The target was an ATP-binding cassette domain-containing protein from a Micrarchaeota archaeon, possibly a single domain of it.

Target sequence: MIEVGNFSLRIKERQILDRIDFAIGKGEALGVSGSMGSGKTSLLYCLKGIIPKMKKGELSGGIKIAGKGSDGLRKDVGIVFQDPNDQIFSKTVYDEVCFGLRNHGHSGAVLEEKAEEALNMMGLWNRRNEDPFVLSHGQRQKLAIASVLAMEPEVLLLDEPTASLDHHTTVEVYRKLDELREEGNTIVVVEHDTDMLVSFADKFLIIDHGMQKAFGDEEIFHNPEVEQAGVKIPWGLKEEKG

Starting minibinder sequence: MSREERLREIVSDLTGDEELFEVFLNFAERYFSNRRGYFESEEAIFKRIQKNIESTMARNNFDFSFLD

Co-folded model of the target and the binder:
Amino acid sequence: MIEVGNFSLRIKERQILDRIDFAIGKGEALGVSGSMGSGKTSLLYCLKGIIPKMKKGELSGGIKIAGKGSDGLRKDVGIVFQDPNDQIFSKTVYDEVCFGLRNHGHSGAVLEEKAEEALNMMGLWNRRNEDPFVLSHGQRQKLAIASVLAMEPEVLLLDEPTASLDHHTTVEVYRKLDELREEGNTIVVVEHDTDMLVSFADKFLIIDHGMQKAFGDEEIFHNPEVEQAGVKIPWGLKEEKG
Amino acid sequence: MSREERLREIVSDLTGDEELFEVFLNFAERYFSNRRGYFESEEAIFKRIQKNIESTMARNNFDFSFLD
């Protein structure tokens, strides 16, 4: 589903990503971790096509999603950004979800059904007429996820989707992500806290200073280079040493 | 330049589509009013508005060919 081959990114003479190489299958979940400033967000921007379409960057290597290269923003790839305040703009919760649906040509009863389904999935249907500015931070993040889900992407990218959420809300978000994976969606989640990643993802990618330090299943967390990259070793895996 | 003129300039630099212009201008005016913070400069608010519109356009798969 996602194939990244010897992929590098340079911006203004700075090497942001250096020869990233991995592949994940359809319906797989990838957990991406690494130190702050390691290039994780830039990788998501490249997967979506924001770089180079909206933001400058010199690319080498390649990215294929569903066997296709990029000639712009990938419309079958959804992205949820790190801060909901940087991605929610509409007057009501309902309008926020409908904005992308209208851009994809939906209207009338079909649009209404898709918007209701997405808002119900995230528990926001009863608040659909409220101004998003009065929602809690966690509720705004759920709204951002709902607006992407309404467009029914094949691949979902999430940039630290739970960083500012309490534990209960974090568990709820991951349960919804797990349901989406079981329905066949391919999911890439960037998180600093690896405890939730290890219980959710099938494969893991560790990036430090733009360089790929490890890629594989949960066994990578026994690799000393992963800890040296400043990645928190998941609590459950510490107890399994020996 | 007045706040209104500055907001119109920011939105016009991001889209030439008339329907999108009106949608984003309405957002920008509302966002500015809600961010009446005494601890935030007007320039910082303008930058956040621009960032939000760019992210919204990317997330909702709008065509950015005019940015080429």

All structures and binding effects described here came from computation rather than measurement.

## Step 1: Positions 24, 59 and 67

Substituting Phe24 to Leu, Arg59 to Gly and Leu67 to Val was predicted to leave the binder less able to bind. The variant could not be placed reliably, so the starting design remained the reference, the best so far. Arg59, in the binder's third helix, had hydrogen-bonded to target Gln87 and Ser147 and formed a salt bridge with Glu96. Glycine could do none of this and tends to destabilize helices, making it a plausible cause.

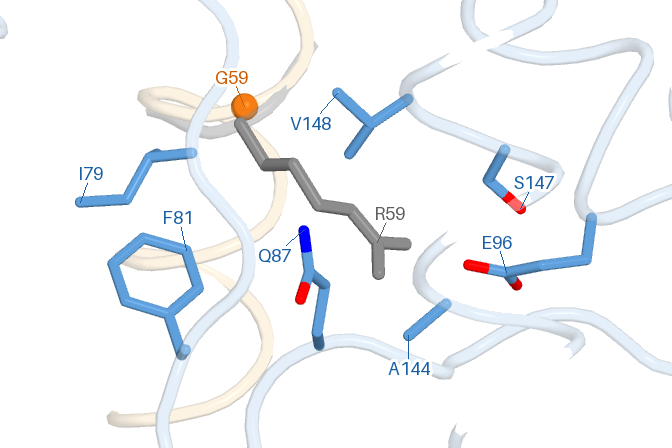
Binder Arg59 to Gly near target Gln87, Glu96 and Ser147, with the old side chain gray, the new orange and target residues blue. In every panel, a dashed line is a polar contact in that particular model; a bond that most other predictions lack is treated as absent in the text.

## Step 2: Positions 23, 27 and 61

Relative to the reference, Val23 to Gln, Phe27 to Ile and Asn61 to Ser left the predicted association about the same. In the second helix, Gln23 rested against target Phe99, and Ile27 reached Phe133 as well as Phe89. In the final loop, Ser61 kept a hydrogen bond to target Lys48 but lost contact with Asn103 and His104. Gains and losses may have cancelled, and none of the substitutions was kept.

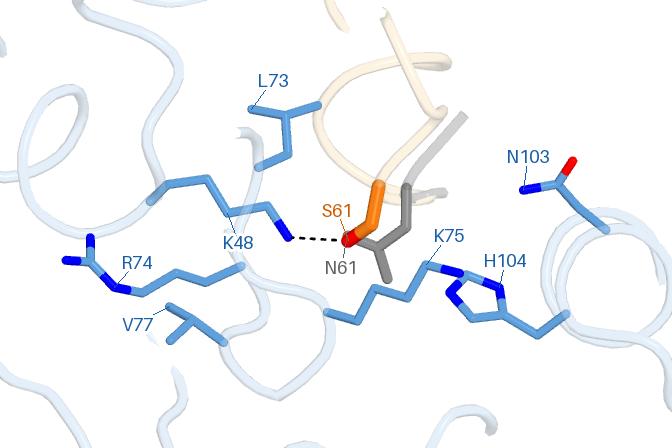
Binder Asn61 to Ser near target Lys48, Lys75, Asn103 and His104.

## Step 3: Positions 55, 59 and 67

With Ser55 to Asp, Arg59 to Lys and Leu67 to Met, predicted binding moved downward, and the reference stood. No dependable arrangement of the complex emerged. Ser55 had hydrogen-bonded to the backbone of target Asp86, so aspartate there may have met charge repulsion. Lysine preserved the charge at 59 but lacked arginine's branched hydrogen-bonding tip.

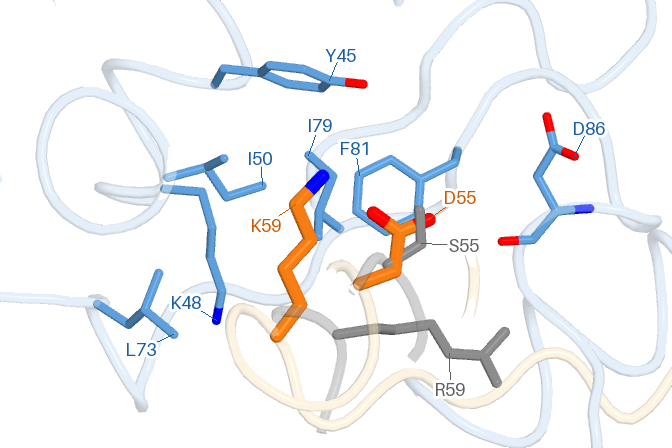
Binder Arg59 to Lys and Ser55 to Asp, laid onto the earlier design's pose, with target Ile79, Phe81 and Asp86.

## Step 4: Positions 23, 27 and 30

Carrying Val23 to Gln, Phe27 to Ile and Arg30 to Asn, the modelled complex appeared far more stable, and this variant became the reference. Gln23 lay against target Phe99 and hydrogen-bonded to Asn103, while Ile27 bridged Phe89 and Phe99. Asn30 touched only target Lys91, but binder Arg35 took over Arg30's salt bridge to Asp131 and its packing on Phe133. Binder Tyr31 also reached Phe89.

The shorter residue at 30 may have let the helix settle differently. Step 2 shared the other two substitutions, but it also changed position 61, so Asn30 was not isolated.

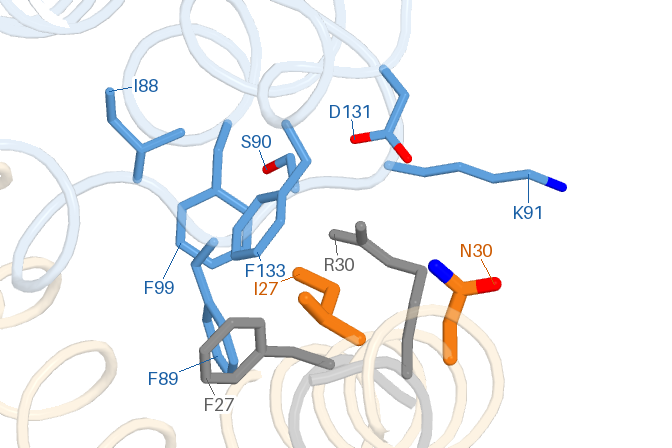
Binder Arg30 to Asn and Phe27 to Ile with target Phe89, Lys91, Phe99, Asp131 and Phe133.

## Step 5: Positions 55, 61 and 64

The variant with Ser55 to Asn, Asn61 to Ser and Phe64 to Ile was predicted to be better able to bind, and it replaced the reference. Asn55 preserved contact with target Phe81 and the hydrogen bond to the Asp86 backbone. Ser61 matched what Asn61 was by then doing at target Lys48 and Lys75. The clearest gain was in the loop at 64, where phenylalanine had only grazed target Lys53 and isoleucine nestled against Met54 and Leu73. That hydrophobic fit may have helped.

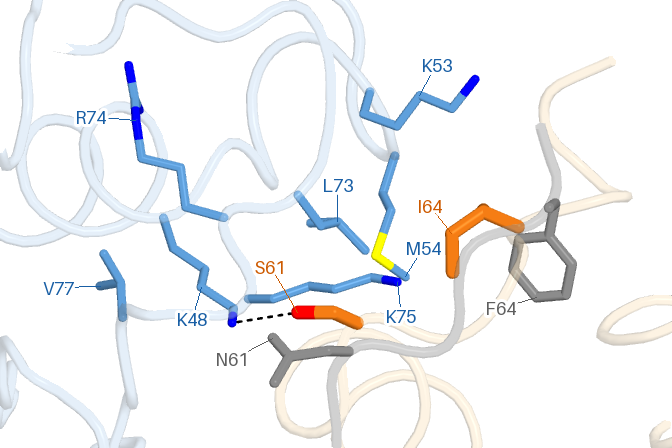
Binder Asn61 to Ser and Phe64 to Ile with target Lys48, Met54, Leu73 and Lys75.

## Step 6: Positions 38, 48 and 55

Tyr38 to Arg, Arg48 to Thr and Asn55 to Ile greatly weakened the predicted association and were discarded. Arg38 still lay on target Phe133, but Thr48 lost the contacts with Asn85 and Asp86. Ile55 touched more target residues than asparagine had, yet could not hydrogen-bond to the Asp86 backbone. Binder Asn52 also lost its bonds to the Asn85 and Gln87 backbone. Extra packing apparently did not replace polar contacts along this stretch.

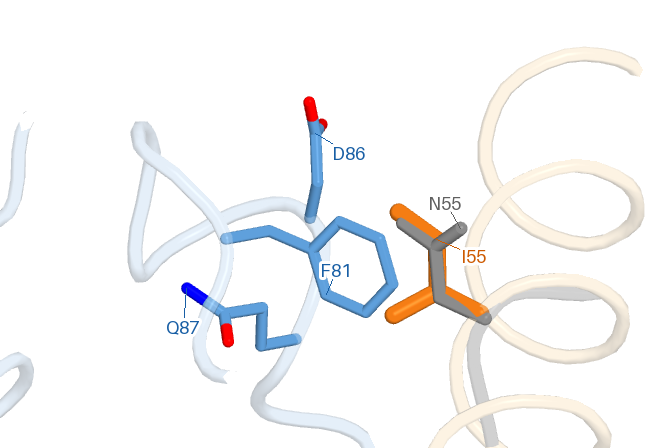
Binder Asn55 to Ile with target Phe81, Asp86 and Gln87.

## Step 7: Positions 52, 55 and 64

For Asn52 to Ala, Asn55 to Gln and Ile64 to Arg, predicted binding went sharply downward, leaving the reference in place. Asn52, in the third helix, had hydrogen-bonded to the backbone of target Asn85, Gln87 and Ile88. Alanine offered only a main-chain bond to Asp86 and contact with Phe89. The longer Gln55 missed asparagine's hydrogen bond, and Arg64 left target Met54 and Leu73. Any of these losses could have contributed.

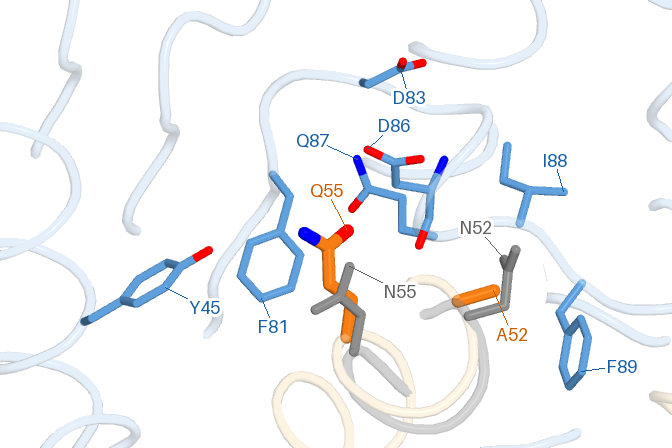
Binder Asn52 to Ala and Asn55 to Gln with target Phe81, Asp86, Gln87, Ile88 and Phe89.

## Step 8: Positions 55, 61 and 67

With Asn55 to Leu, Ser61 to Trp and Leu67 to Tyr, the modelled complex appeared far less stable than the reference, which was retained. Leu55, like isoleucine and glutamine before it, touched target Phe81 without bonding to the Asp86 backbone. Trp61 left target Lys48 and Lys75 for Asn103, perhaps being too bulky for serine's site. Tyr67 lost contact with target Lys53, and binder Tyr31 came away from Phe89 and Phe133.

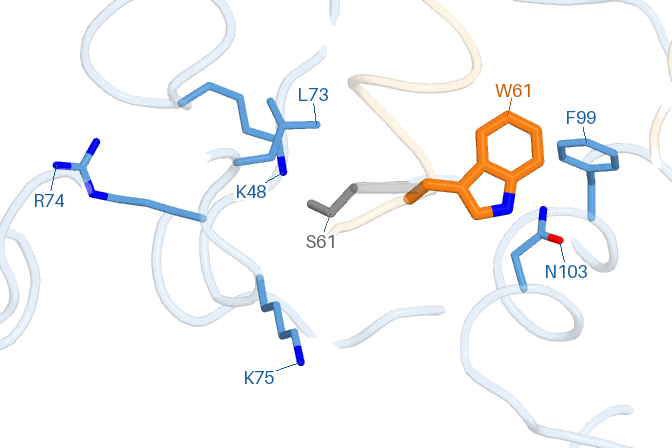
Binder Ser61 to Trp with target Lys48, Lys75 and Asn103.

## Step 9: Positions 20, 24 and 62

Leu20 to Ile, Phe24 to Leu and Phe62 to Arg were expected to leave the binder less able to bind, and were dropped. Position 20 had been marginal, and Leu24 still met target Phe99. Phe62, in the loop, had lain against target Phe99, Asn103 and His104, whereas arginine engaged only Asn103. Its new hydrogen bonds probably did not make up for the lost aromatic packing.

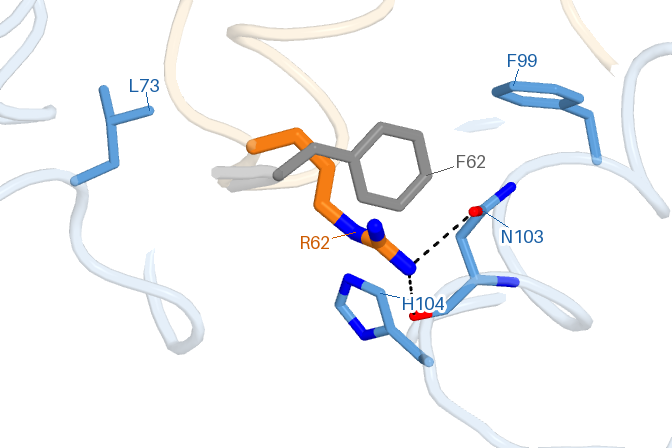
Binder Phe62 to Arg with target Phe99, Asn103 and His104.

## Step 10: Positions 31, 35 and 68

Relative to the reference, Tyr31 to Ala, Arg35 to Lys and Asp68 to Leu greatly weakened the predicted association, so none was adopted. All three positions lost steady contact. Tyr31 had spanned target Phe89 and Phe133, Arg35 had engaged Ser90, Asp131 and Phe133, and the terminal Asp68 had paired with Lys53. Positive charge alone did not preserve the contacts at 35, at least with the neighbouring ring removed.

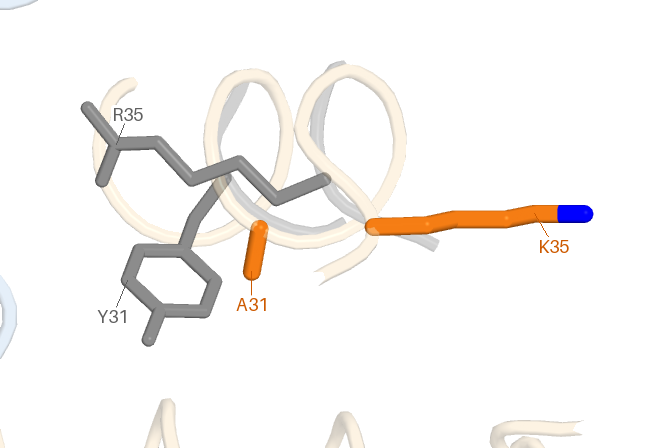
Binder Arg35 to Lys and Tyr31 to Ala, with the old binder laid onto the new pose and no target residue near enough to draw.

## Step 11: Positions 48, 59 and 65

With Arg48 to Gln, Arg59 to Ile and Ser65 to Lys, predicted binding moved upward, and the variant became the reference. Gln48 hydrogen-bonded to target Asp86 and the Asn85 backbone, while binder Lys51 supplied a salt bridge to Asp86. Ile59 gave up the pairing with target Glu96 and packed against Phe81 and Gln87. Position 65 made no steady contact either way.

Arginine was therefore not essential at 59. Isoleucine's compact hydrophobic bulk may have suited the site in a way that glycine and lysine had not.

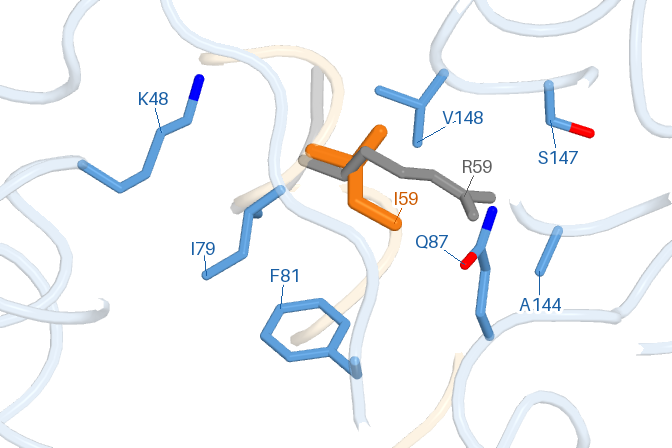
Binder Arg59 to Ile with target Phe81, Gln87 and Val148.

## Step 12: Positions 20, 49 and 68

Carrying Leu20 to Lys, Ile49 to Ala and Asp68 to Glu, the modelled complex appeared far less stable, and the reference was unchanged. Positions 20 and 68 only brushed the target before and after. Ala49 lost contact with target Phe89, and binder Phe24, Tyr31 and Asn52 each lost packing against a target phenylalanine. Such scattered losses suggested that Leu20 or Ile49 had helped hold the binder's helices in position.

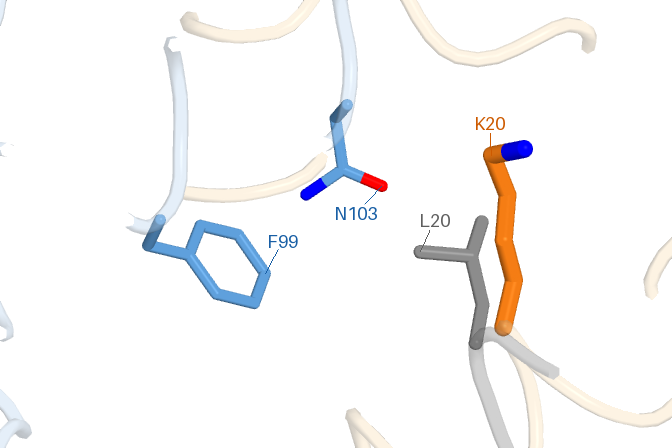
Binder Leu20 to Lys with target Phe99 and Asn103.

## Step 13: Positions 52, 54 and 58

The variant with Asn52 to Asp, Glu54 to Gly and Ala58 to Gln was predicted to be much less able to bind, and was set aside. Its position on the target was uncertain. Aspartate lacked asparagine's donor group for backbone carbonyls and would have put negative charge near target Asp86. Gly54 may have loosened the helix, and Gln58 may have crowded alanine's place against target Ile50 and Met54.

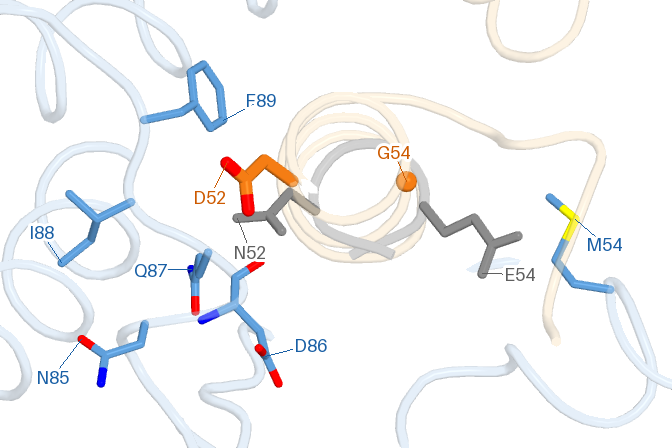
Binder Asn52 to Asp and Glu54 to Gly with target Met54, Asn85, Asp86 and Ile88.

## Step 14: Positions 54, 59 and 61

Glu54 to Leu, Ile59 to Glu and Ser61 to Thr weakened the predicted association, and the reference held. Leu54 gained packing on target Met54, and Thr61 kept serine's contacts while adding Leu73. Glu59 hydrogen-bonded to target Gln87 and Ser147, but left Phe81 and sat close to Glu96. Repulsion between the two glutamates may have outweighed the added contacts.

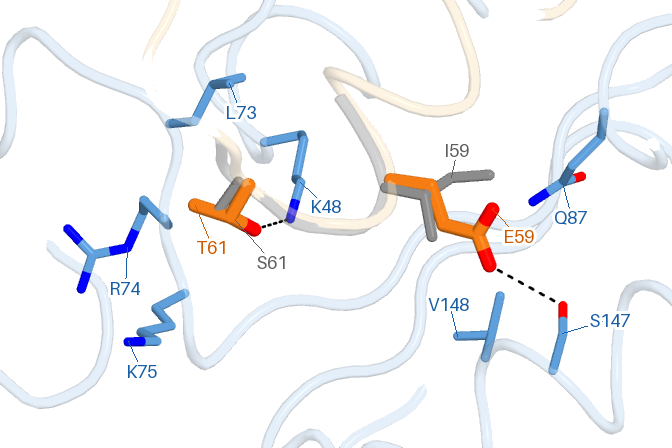
Binder Ile59 to Glu and Ser61 to Thr with target Lys48, Lys75, Gln87 and Ser147.

## Step 15: Positions 27, 31 and 51

For Ile27 to Leu, Tyr31 to Thr and Lys51 to Pro, predicted binding went sharply downward, and the substitutions were not kept. Leu27 preserved contact with target Phe89 and Phe99. Thr31 only skimmed Phe89 and missed Phe133, echoing alanine in step 10. Pro51 lost the salt bridge to target Asp86 and may have distorted the third helix.

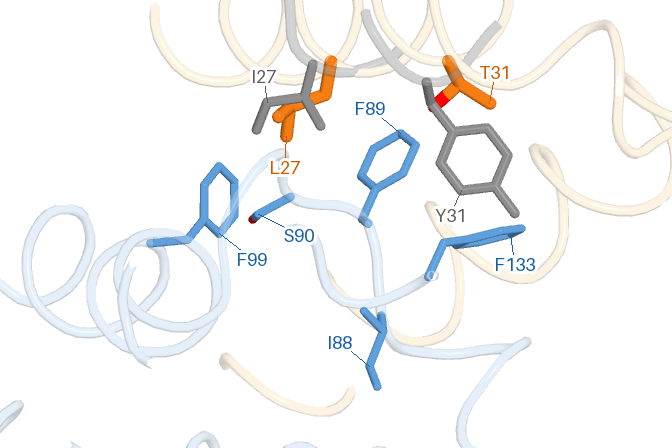
Binder Ile27 to Leu and Tyr31 to Thr with target Phe89, Phe99 and Phe133.

## The resulting design

The best design was that of step 11, which also carried the substitutions of steps 4 and 5. It was predicted to bind far better than the starting design, with a confidently modelled interface.

Final sequence: MSREERLREIVSDLTGDEELFEQFLNIAENYFSNRRGYFESEEAIFKQIQKNIENTMAINSFDIKFLD

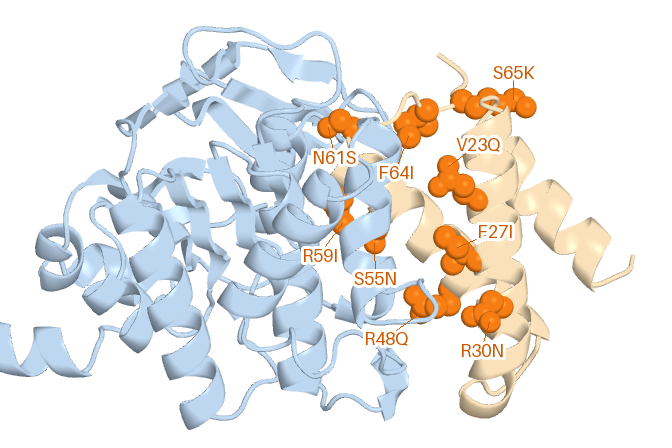
The whole final complex, with the target pale blue, the binder pale orange and side chains that differ from the start as orange spheres.

Because substitutions came in groups, preferences at single positions remained inferences. The predictions favored hydrophobic cover for the target's exposed phenylalanines: binder Phe24, Ile27 and Phe62 on Phe99, Ile27 and Ile49 on Phe89, the large Tyr31 ring across Phe89 and Phe133, and Ile59 on Phe81. They also favored a small residue at binder position 58 and isoleucine at 64, both against target Met54.

Along target Asn85 to Ile88, the predictions favored neutral hydrogen-bond donors of suitable length, namely binder Gln48, Asn52 and Asn55. Around the edges, they favored binder Lys51 and Arg35 opposite target Asp86 and Asp131, Gln23 opposite Asn103, Asn30 beside Lys91, and a small polar residue at 61 facing Lys48.

The predictions disfavored binders with acidic residues at 52, 55 or 59, a small residue at 31, hydrophobic or longer replacements for Asn55, tryptophan at 61, arginine at 62 or 64, or glycine or proline within the third helix.